# Tuning a minibinder against MinC

The target is the probable septum site-determining protein MinC from *Dethiosulfovibrio salsuginis*, possibly just one domain of it.

Target sequence: MTNKQTGAVLLKGSGNGLRLIIPDDVPIDKVIEDARLLLKEASAMVSGMDIIVDTGTRPVDEQELVFLLQRLIWGESLKVSFWRCENSAARDLISNSGFKLEFPPAQIDSQDYDALVIDRSLRSGQRISHPGDVLVMGNVHDGAEVSATGNVCVFGRLSGVVHAGADGDDRRFITADNFNARQIRIGNKVSNDVDLSDHSWWGRPVIISVERGSFQITERK

Starting binder: MRLIEVAIRYLERRVRDLPPAVSEYFRRRLERLRRRARQFRHPSEEQEMYLMEILMELVREFRRFRQ

Modelled complex:
């Protein structure tokens, strides 16, 4: 299958159509410029073909979506059948704007830097802050604190305070092998006012996430 | 590197010290988990939770043997 690239923009053959892959951290003006040149170079291949716009993990906001629509998609008369978005805010924006998403939702090509592995228990007074995922292979005791911009996984008893998505990312999750915490935080959500000890999943394996603005605590099956 | 792969690598190192039959049991399970994780280039939140449930079970089993 034919792959073509201009700058960081990639055009790949994909089943019954073409996939236009948009980079994460290139300014939108440059993305559009590179994409237009790429499409011109591949004009014979592109004519009449269905296109999937794959924005990857790019945090496409409303302004960038408008630029993509006006200057690339409508400006070049592209036949866009689906969008693929791994960034949840961008995915919501695109879906709420009436565009179709490729199903199943895109696989996340995680190029995250190394997760921090703490191969010990954390005691009262110990605090960890990490820009990424944190795995604790031990207990998080009362008085200990773990803050991660990514996910937090405790493979032991969780009694202390953990904060996943510490930069405000509500899409992160917390896991614990034995849930015994009085407070958890995911993104901007805090469980301060909930007595978690009264629930059937107290002291059991759990996965904790936020769905529609509310904590969801799932006992491991 | 994805969280799931970091966890798998950690466990692979730790299971090397277990008796050969037990080590082989965990290596097979970990390799299967790695293959499933790689099938999802950009996993949905549901796919990620599924992988995490499998990982949590494996870690719990491993900790029981390591006692």
């Amino acid at each position: 299958m034919t792959n073509k690239q201009t700058g960081a923009v990639l055009l790949k053959g994909s089943g019954n159509g073409l996939r236009l892959i948009i980079p994460d951290d290139v300014p939108i003006d440059k993305v559009i410029e590179d994409a237009r040149l790429l499409l011109k170079e591949a004009s014979a291949m592109v004519s009449g073909m269905d296109i999937i716009v794959d924005t990857g993990t790019r945090p496409v906001d409303e302004q960038e979506l408008v630029f993509l629509l006006q200057r690339l998609i409508w400006g070049e008369s592209l036949k866009v059948s689906f969008w693929r978005c791994e960034n949840s805010a961008a995915r919501d924006l695109i879906s709420n704007s009436g565009f179709k998403l490729e199903f199943p939702p895109a696989q996340i090509d995680s190029q995250d830097y190394d997760a921090l592995v703490i191969d010990r228990s954390l005691r009262s007074g110990q605090r960890i802050s990490h820009p990424g995922d944190v795995l604790v292979m031990g207990n998080v005791h009362d008085g200990a604190e773990v803050s991660a911009t990514g996910n937090v996984c405790v493979f032991g008893r969780l009694s202390g305070v953990v904060h996943a998505g510490a930069d405000g990312d509500d899409r992160r999750f917390i896991t614990a092998d034995n849930f015994n915490a009085r407070q958890i935080r995911i993104g901007n959500k805090v469980s301060n006012d909930v007595d978690l000890s009264d629930h059937s999943w107290w002291g059991r394996p759990v996965i904790i996430s936020v769905e529609r603005g509310s904590f969801q605590i799932t006992e491991r099956k | 590197m994805r969280l799931i792969e970091v966890a798998i690598r950690y466990l692979e190192r730790r299971v090397r010290d277990l008796p050969p039959a037990v080590s082989e049991y965990f290596r097979r399970r970990l390799e299967r988990l790695r293959r499933r994780a790689r099938q999802f280039r950009h996993p949905s939140e549901e796919q990620e939770m599924y992988l995490m449930e499998i990982l949590m079970e494996l870690v719990r089993e491993f900790r029981r043997f390591r006692q």

All structures and binding outcomes here are computational predictions, and none has been measured.

## Helix 3 and the target's strands

Is the binder predicted to bind more weakly or more strongly with R2K and E45M? Its Arg2, in helix 1, has no lasting contact, and Glu45, in helix 3, grazes target Arg171.

More strongly, so this variant becomes the incumbent, the design to beat. Lys2 stays free, while Met45 packs against target Arg171 and Ser209, probably adding buried surface. The binder shifts, bringing its Met52 onto target Phe155 and its Arg63 into a salt bridge with target Asp177.

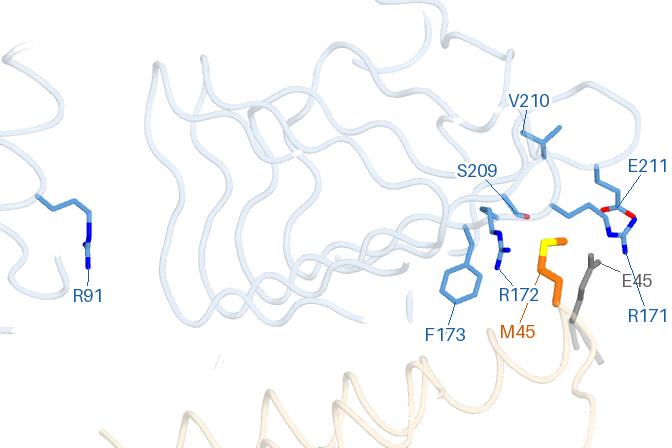
E45M near target Arg171 and Ser209, with the old side chain gray, the new one orange and target residues blue. Only one of the repeated predictions is pictured each time, with dashes for its possible hydrogen bonds; the text follows the consensus of the predictions, so the two can differ.

Are M56F and E57H harmful or helpful? Binder Met56 rests on target Thr175 and Ile207, and Glu57 brushes target Arg220.

Harmful, the prediction suggests, so the incumbent stays. Phe56 keeps Thr175 and reaches target Phe155, Asp177 and Arg220 but leaves Ile207; His57 holds nothing. The binder moves, and its Met49 and Met52 lose contacts, perhaps because a rigid ring displaces the helix.

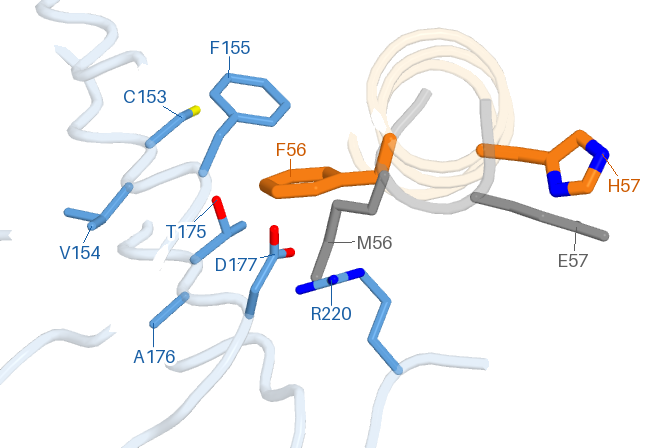
M56F and E57H with target Phe155, Thr175, Asp177 and Arg220.

Which way do M49A, M52Y and R63I shift predicted affinity? Binder Met49 covers target Phe173, Ile207 and Ser209, and Met52 covers Cys153, Phe155, Phe173 and Thr175. Binder Arg63 pairs with Asp177 and hydrogen-bonds to the Phe155 backbone.

Sharply downward, and the variant is dropped. No reliable binding arrangement emerges. Shrinking one methionine, enlarging another and removing a salt bridge could each be responsible.

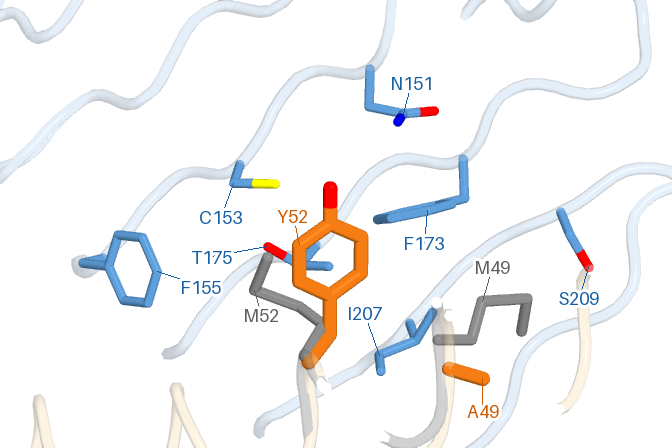
M52Y and M49A laid onto the earlier pose, near target Cys153, Phe173 and Ile207.

Weaker or stronger: the binder with M49E, E57Q and R60E? Its Met49 lies on the Phe173 and Ile207 patch, Glu57 skims target Arg220, and Arg60 has no stable partner.

Much weaker by prediction, and the incumbent stands. With no dependable pose, the reason is a guess: Glu49 would bury a charge on a greasy surface, and Glu60 might repel target Asp177.

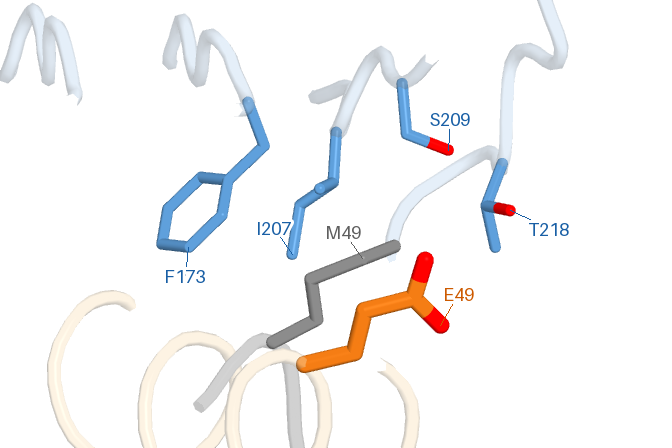
M49E laid onto the earlier pose, near target Phe173, Ile207 and Ser209.

## Helices 1 and 3 across the site

Do V6H and E53M harm or help? Binder Val6, in helix 1, touches target Ala115, and Glu53, in helix 3, touches target Ile207.

They harm predicted binding and are discarded. His6 adds target Asp114, and Met53 adds Thr218 and Arg220, but binder Met52 loses Phe155. The extra bulk may gain peripheral contacts at the expense of central packing.

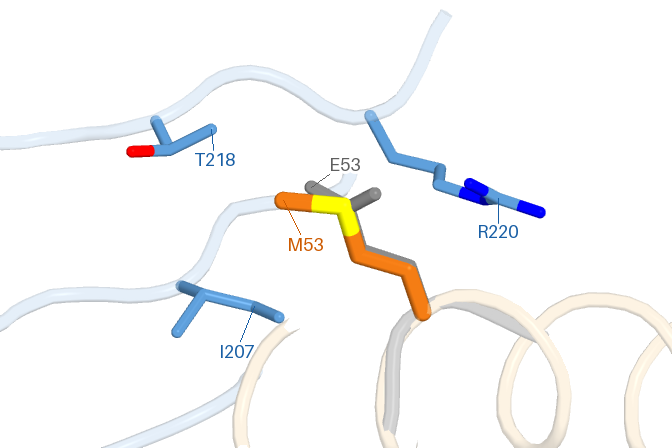
E53M near target Ile207, Thr218 and Arg220, with the old binder laid onto the new pose.

In which direction do M1K and V59I move affinity? Binder Met1, at the chain's tip, has no regular contact, while Val59, in helix 3, packs against target Phe155.

In neither; predicted affinity is about the same, and the incumbent remains. Lys1 hydrogen-bonds to target Asp114 through backbone, with no evident benefit. Ile59 keeps Phe155, as suits a similar branched side chain.

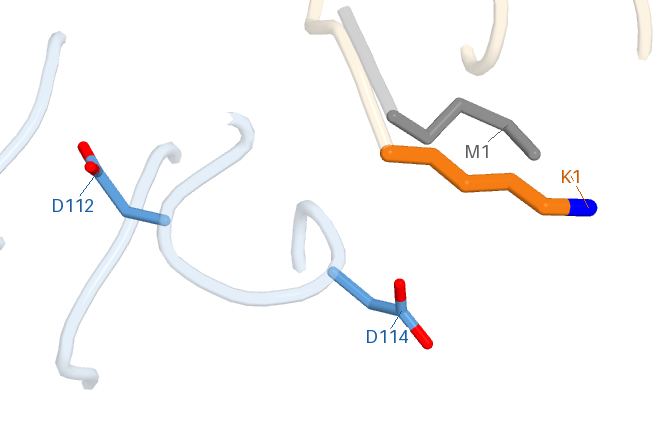
M1K beside target Asp112 and Asp114.

Is binding weaker or stronger with L3A, Y10W and R14K, all in helix 1? Binder Leu3 contacts target Asp133, Leu135, Asn151 and Cys153. Tyr10 lies on target Val117, Asp119 and Met137 and hydrogen-bonds to Asp119, with which Arg14 forms a salt bridge.

Stronger, as modelled, and this is the new incumbent. Ala3 retains only Asp133 and Leu135. Trp10 keeps the hydrogen bond and Met137 but loses Val117, and Lys14 preserves the salt bridge. Fewer contacts hardly explain a gain, though a smaller residue 3 may let the helix seat better.

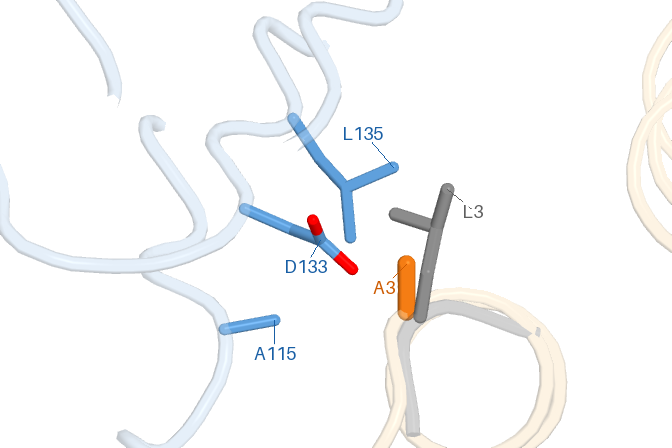
L3A near target Ala115, Asp133 and Leu135, with the old binder laid onto the new pose.

Are W10M, M56I and R60N a hindrance or a help? Binder Trp10 engages target Asp119 and Met137, Met56 sits on Phe155 and Thr175, and Arg60 now pairs with Asp177.

A severe hindrance, by prediction; the incumbent is kept. The variant finds no convincing pose. Methionine lacks tryptophan's hydrogen-bond donor, isoleucine has less reach than methionine, and asparagine cannot form a salt bridge, so both helices may lose their hold.

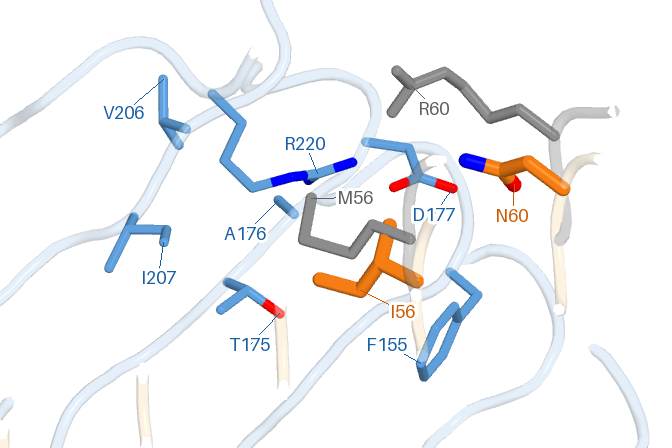
M56I and R60N near target Phe155, Thr175 and Asp177.

Where do A3S and V59P send affinity? Binder Ala3 nestles against target Asp133 and Leu135, and Val59 against Phe155.

Far downward in the prediction, so neither is retained. No trustworthy complex forms. Proline is the likelier culprit, since it breaks helical hydrogen bonding, although a polar serine may also suit Leu135 poorly.

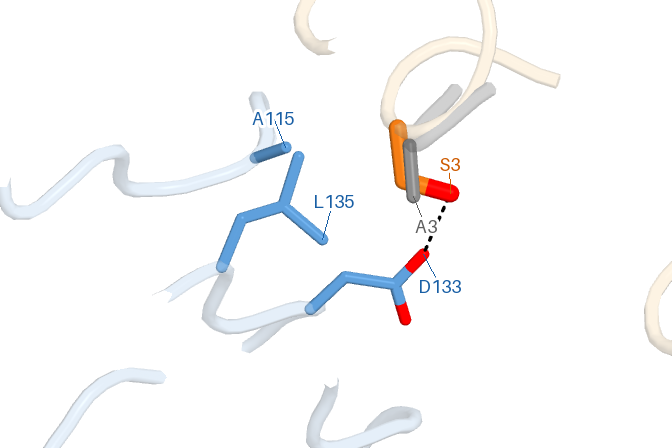
A3S near target Ala115, Asp133 and Leu135.

## The Arg220 edge and outward faces

Weaker or stronger: the binder with R16Q and E53G? Its Arg16, in helix 1, makes no persistent contact, while Glu53 now forms a salt bridge with target Arg220.

Stronger, the model predicts, and the variant takes over as incumbent. Gln16 remains free, Gly53 only grazes target Ile207 and Arg220, and the binder repositions. Removing the side chain may let helix 3 settle better, consistent with the setback involving Met53.

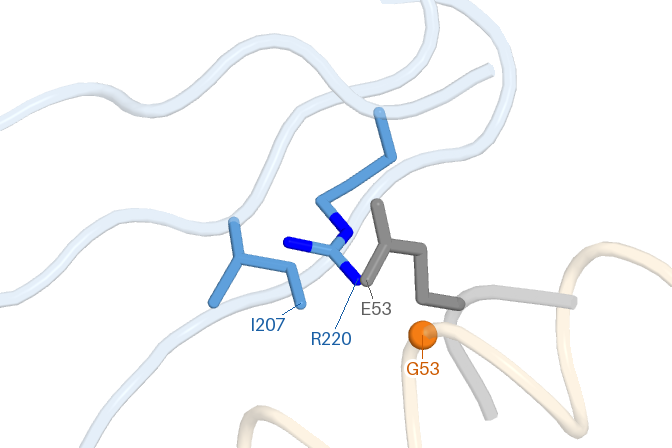
E53G beside target Ile207 and Arg220.

Are L33I, R38E and Y50E harmful or helpful? Binder Leu33 and Arg38, in helix 2, have no steady hold on the target, and Tyr50, in helix 3, just brushes target Arg220.

Helpful, according to the prediction, and all are carried forward. None of the new side chains makes a lasting contact. Binder Met56 gains target Ala176 and Arg220, while binder Glu48, Met49 and Leu55 lose contacts. This trade does not clearly explain the improvement.

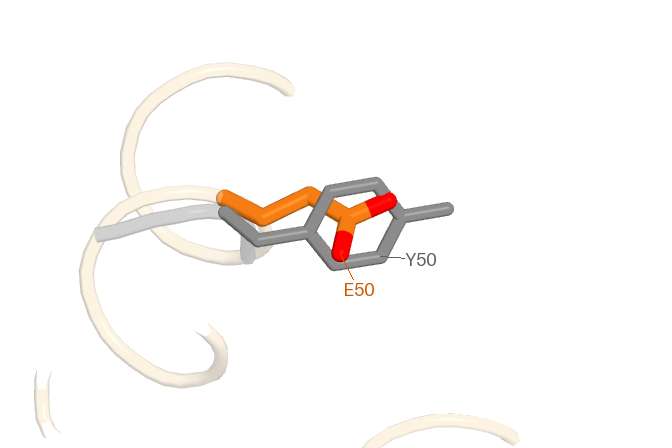
Y50E, with no target residue close enough to draw.

## Around target Phe173

In which direction do E46D and E48F shift affinity? Binder Glu46 lies near the like-charged target Glu211, and Glu48 packs against target Phe173.

Steeply downward, as computed; the incumbent holds. Asp46 loses the proximity to Glu211, and Phe48 still meets Phe173. Despite some gains elsewhere, binder Met45 loses Arg171 and Ser209, and Ala3 loses Asp133. The ring may wedge this end of the interface apart.

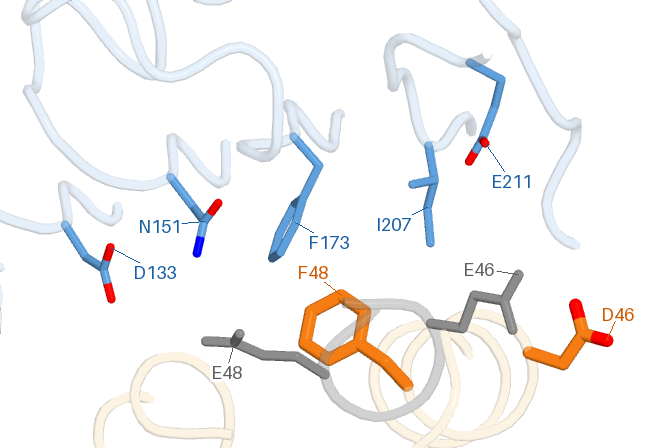
E48F and E46D near target Asp133, Phe173 and Glu211.

Is the binder weaker or stronger with E46K, M49W and V59Y? Its Glu46 neighbors target Glu211, Met49 covers Phe173 and Ile207, and Val59 touches Phe155.

Predicted binding is far weaker, and the variant is set aside. Lys46 forms no salt bridge. Trp49 and Tyr59 keep their predecessors' partners, but hydrogen bonds vanish between binder Trp10 and target Asp119, and between binder Arg63 and the target Met137 backbone. The large rings plausibly prevent a close fit.

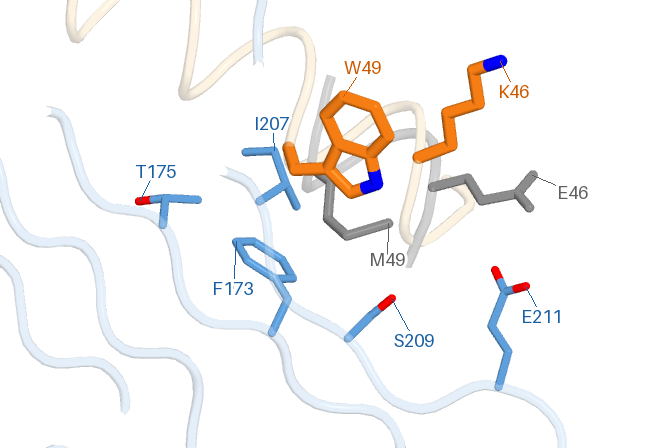
M49W and E46K near target Phe173, Ile207 and Glu211.

## The rim of the interface

Do V6A and E57Q hurt or help? Binder Val6 rests on target Ala115, and Glu57 lightly touches target Arg220 and Lys221.

They help, in the model, making this variant the incumbent. Ala6 packs against target Leu135, and Gln57 skims Lys221. Binder Lys2 gains a salt bridge to Asp114, Ala3 gains a backbone hydrogen bond with Asp133, and Met56 trades Phe155 and Ala176 for Ile207. A smaller residue 6 probably lets helix 1 approach, fitting the poorer result with histidine.

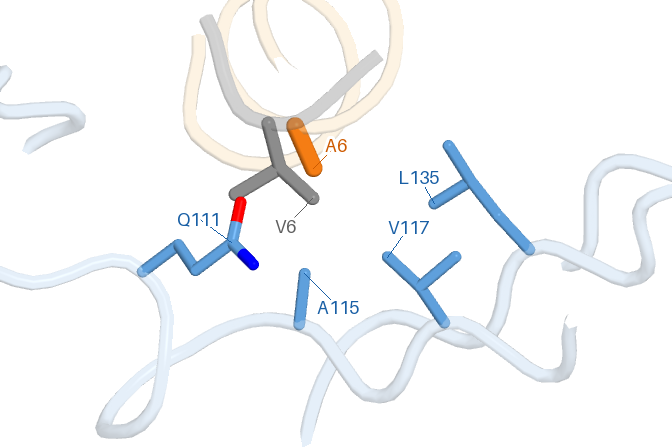
V6A near target Ala115, Val117 and Leu135, with the old binder laid onto the new pose.

Which way do F40Q, Q47A and I54Q push affinity? Binder Phe40, in a loop, and Gln47, in helix 3, lack regular contacts, while Ile54 grazes target Arg220.

Neither way; expected affinity is essentially unchanged, so the incumbent stays. None of the replacements engages the target, which probably explains their small effect.

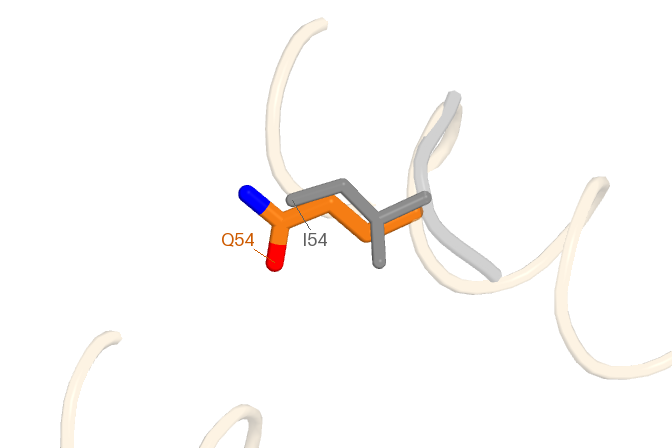
I54Q, with no target residue near enough to show.

## What MinC wants from a binder

The best design overall is the variant that introduced V6A and E57Q, predicted to bind far better than the starting binder.

Final sequence: MKAIEAAIRWLERKVQDLPPAVSEYFRRRLERIRRRAEQFRHPSMEQEMELMGILMQLVREFRRFRQ

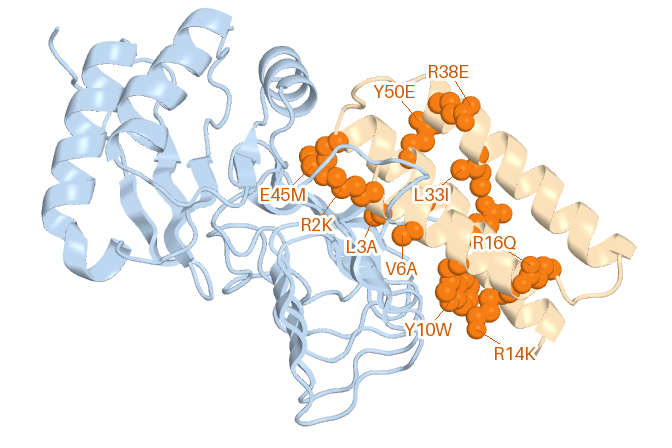
The final complex, with the target pale blue, the binder pale orange and side chains that differ from the start as orange spheres.

Because changes come in groups, individual preferences remain inferences. On helix 3, the predictions favor flexible hydrophobic side chains: binder Met49, Met52 and Met56 spread over target Cys153, Phe155, Phe173, Thr175 and Ile207, with Met45 against Arg171 and Arg172. Binder position 59 suits valine or isoleucine against Phe155. Nearby, binder Arg60 pairs with target Asp177, and Arg63 hydrogen-bonds to the target backbone at Met137 and Phe155.

On helix 1, they favor alanines at positions 3 and 6, facing target Asp133 and Leu135. An aromatic hydrogen-bond donor at 10 and a positive charge at 14 serve target Asp119, while binder Lys2 meets Asp114.

The predictions argue against aromatic rings at binder positions 48, 49, 52, 56 and 59, a small or charged residue at 49, bulk at 6 and 53, and proline within helix 3. A close fit of both helices appears to matter more than extra contacts.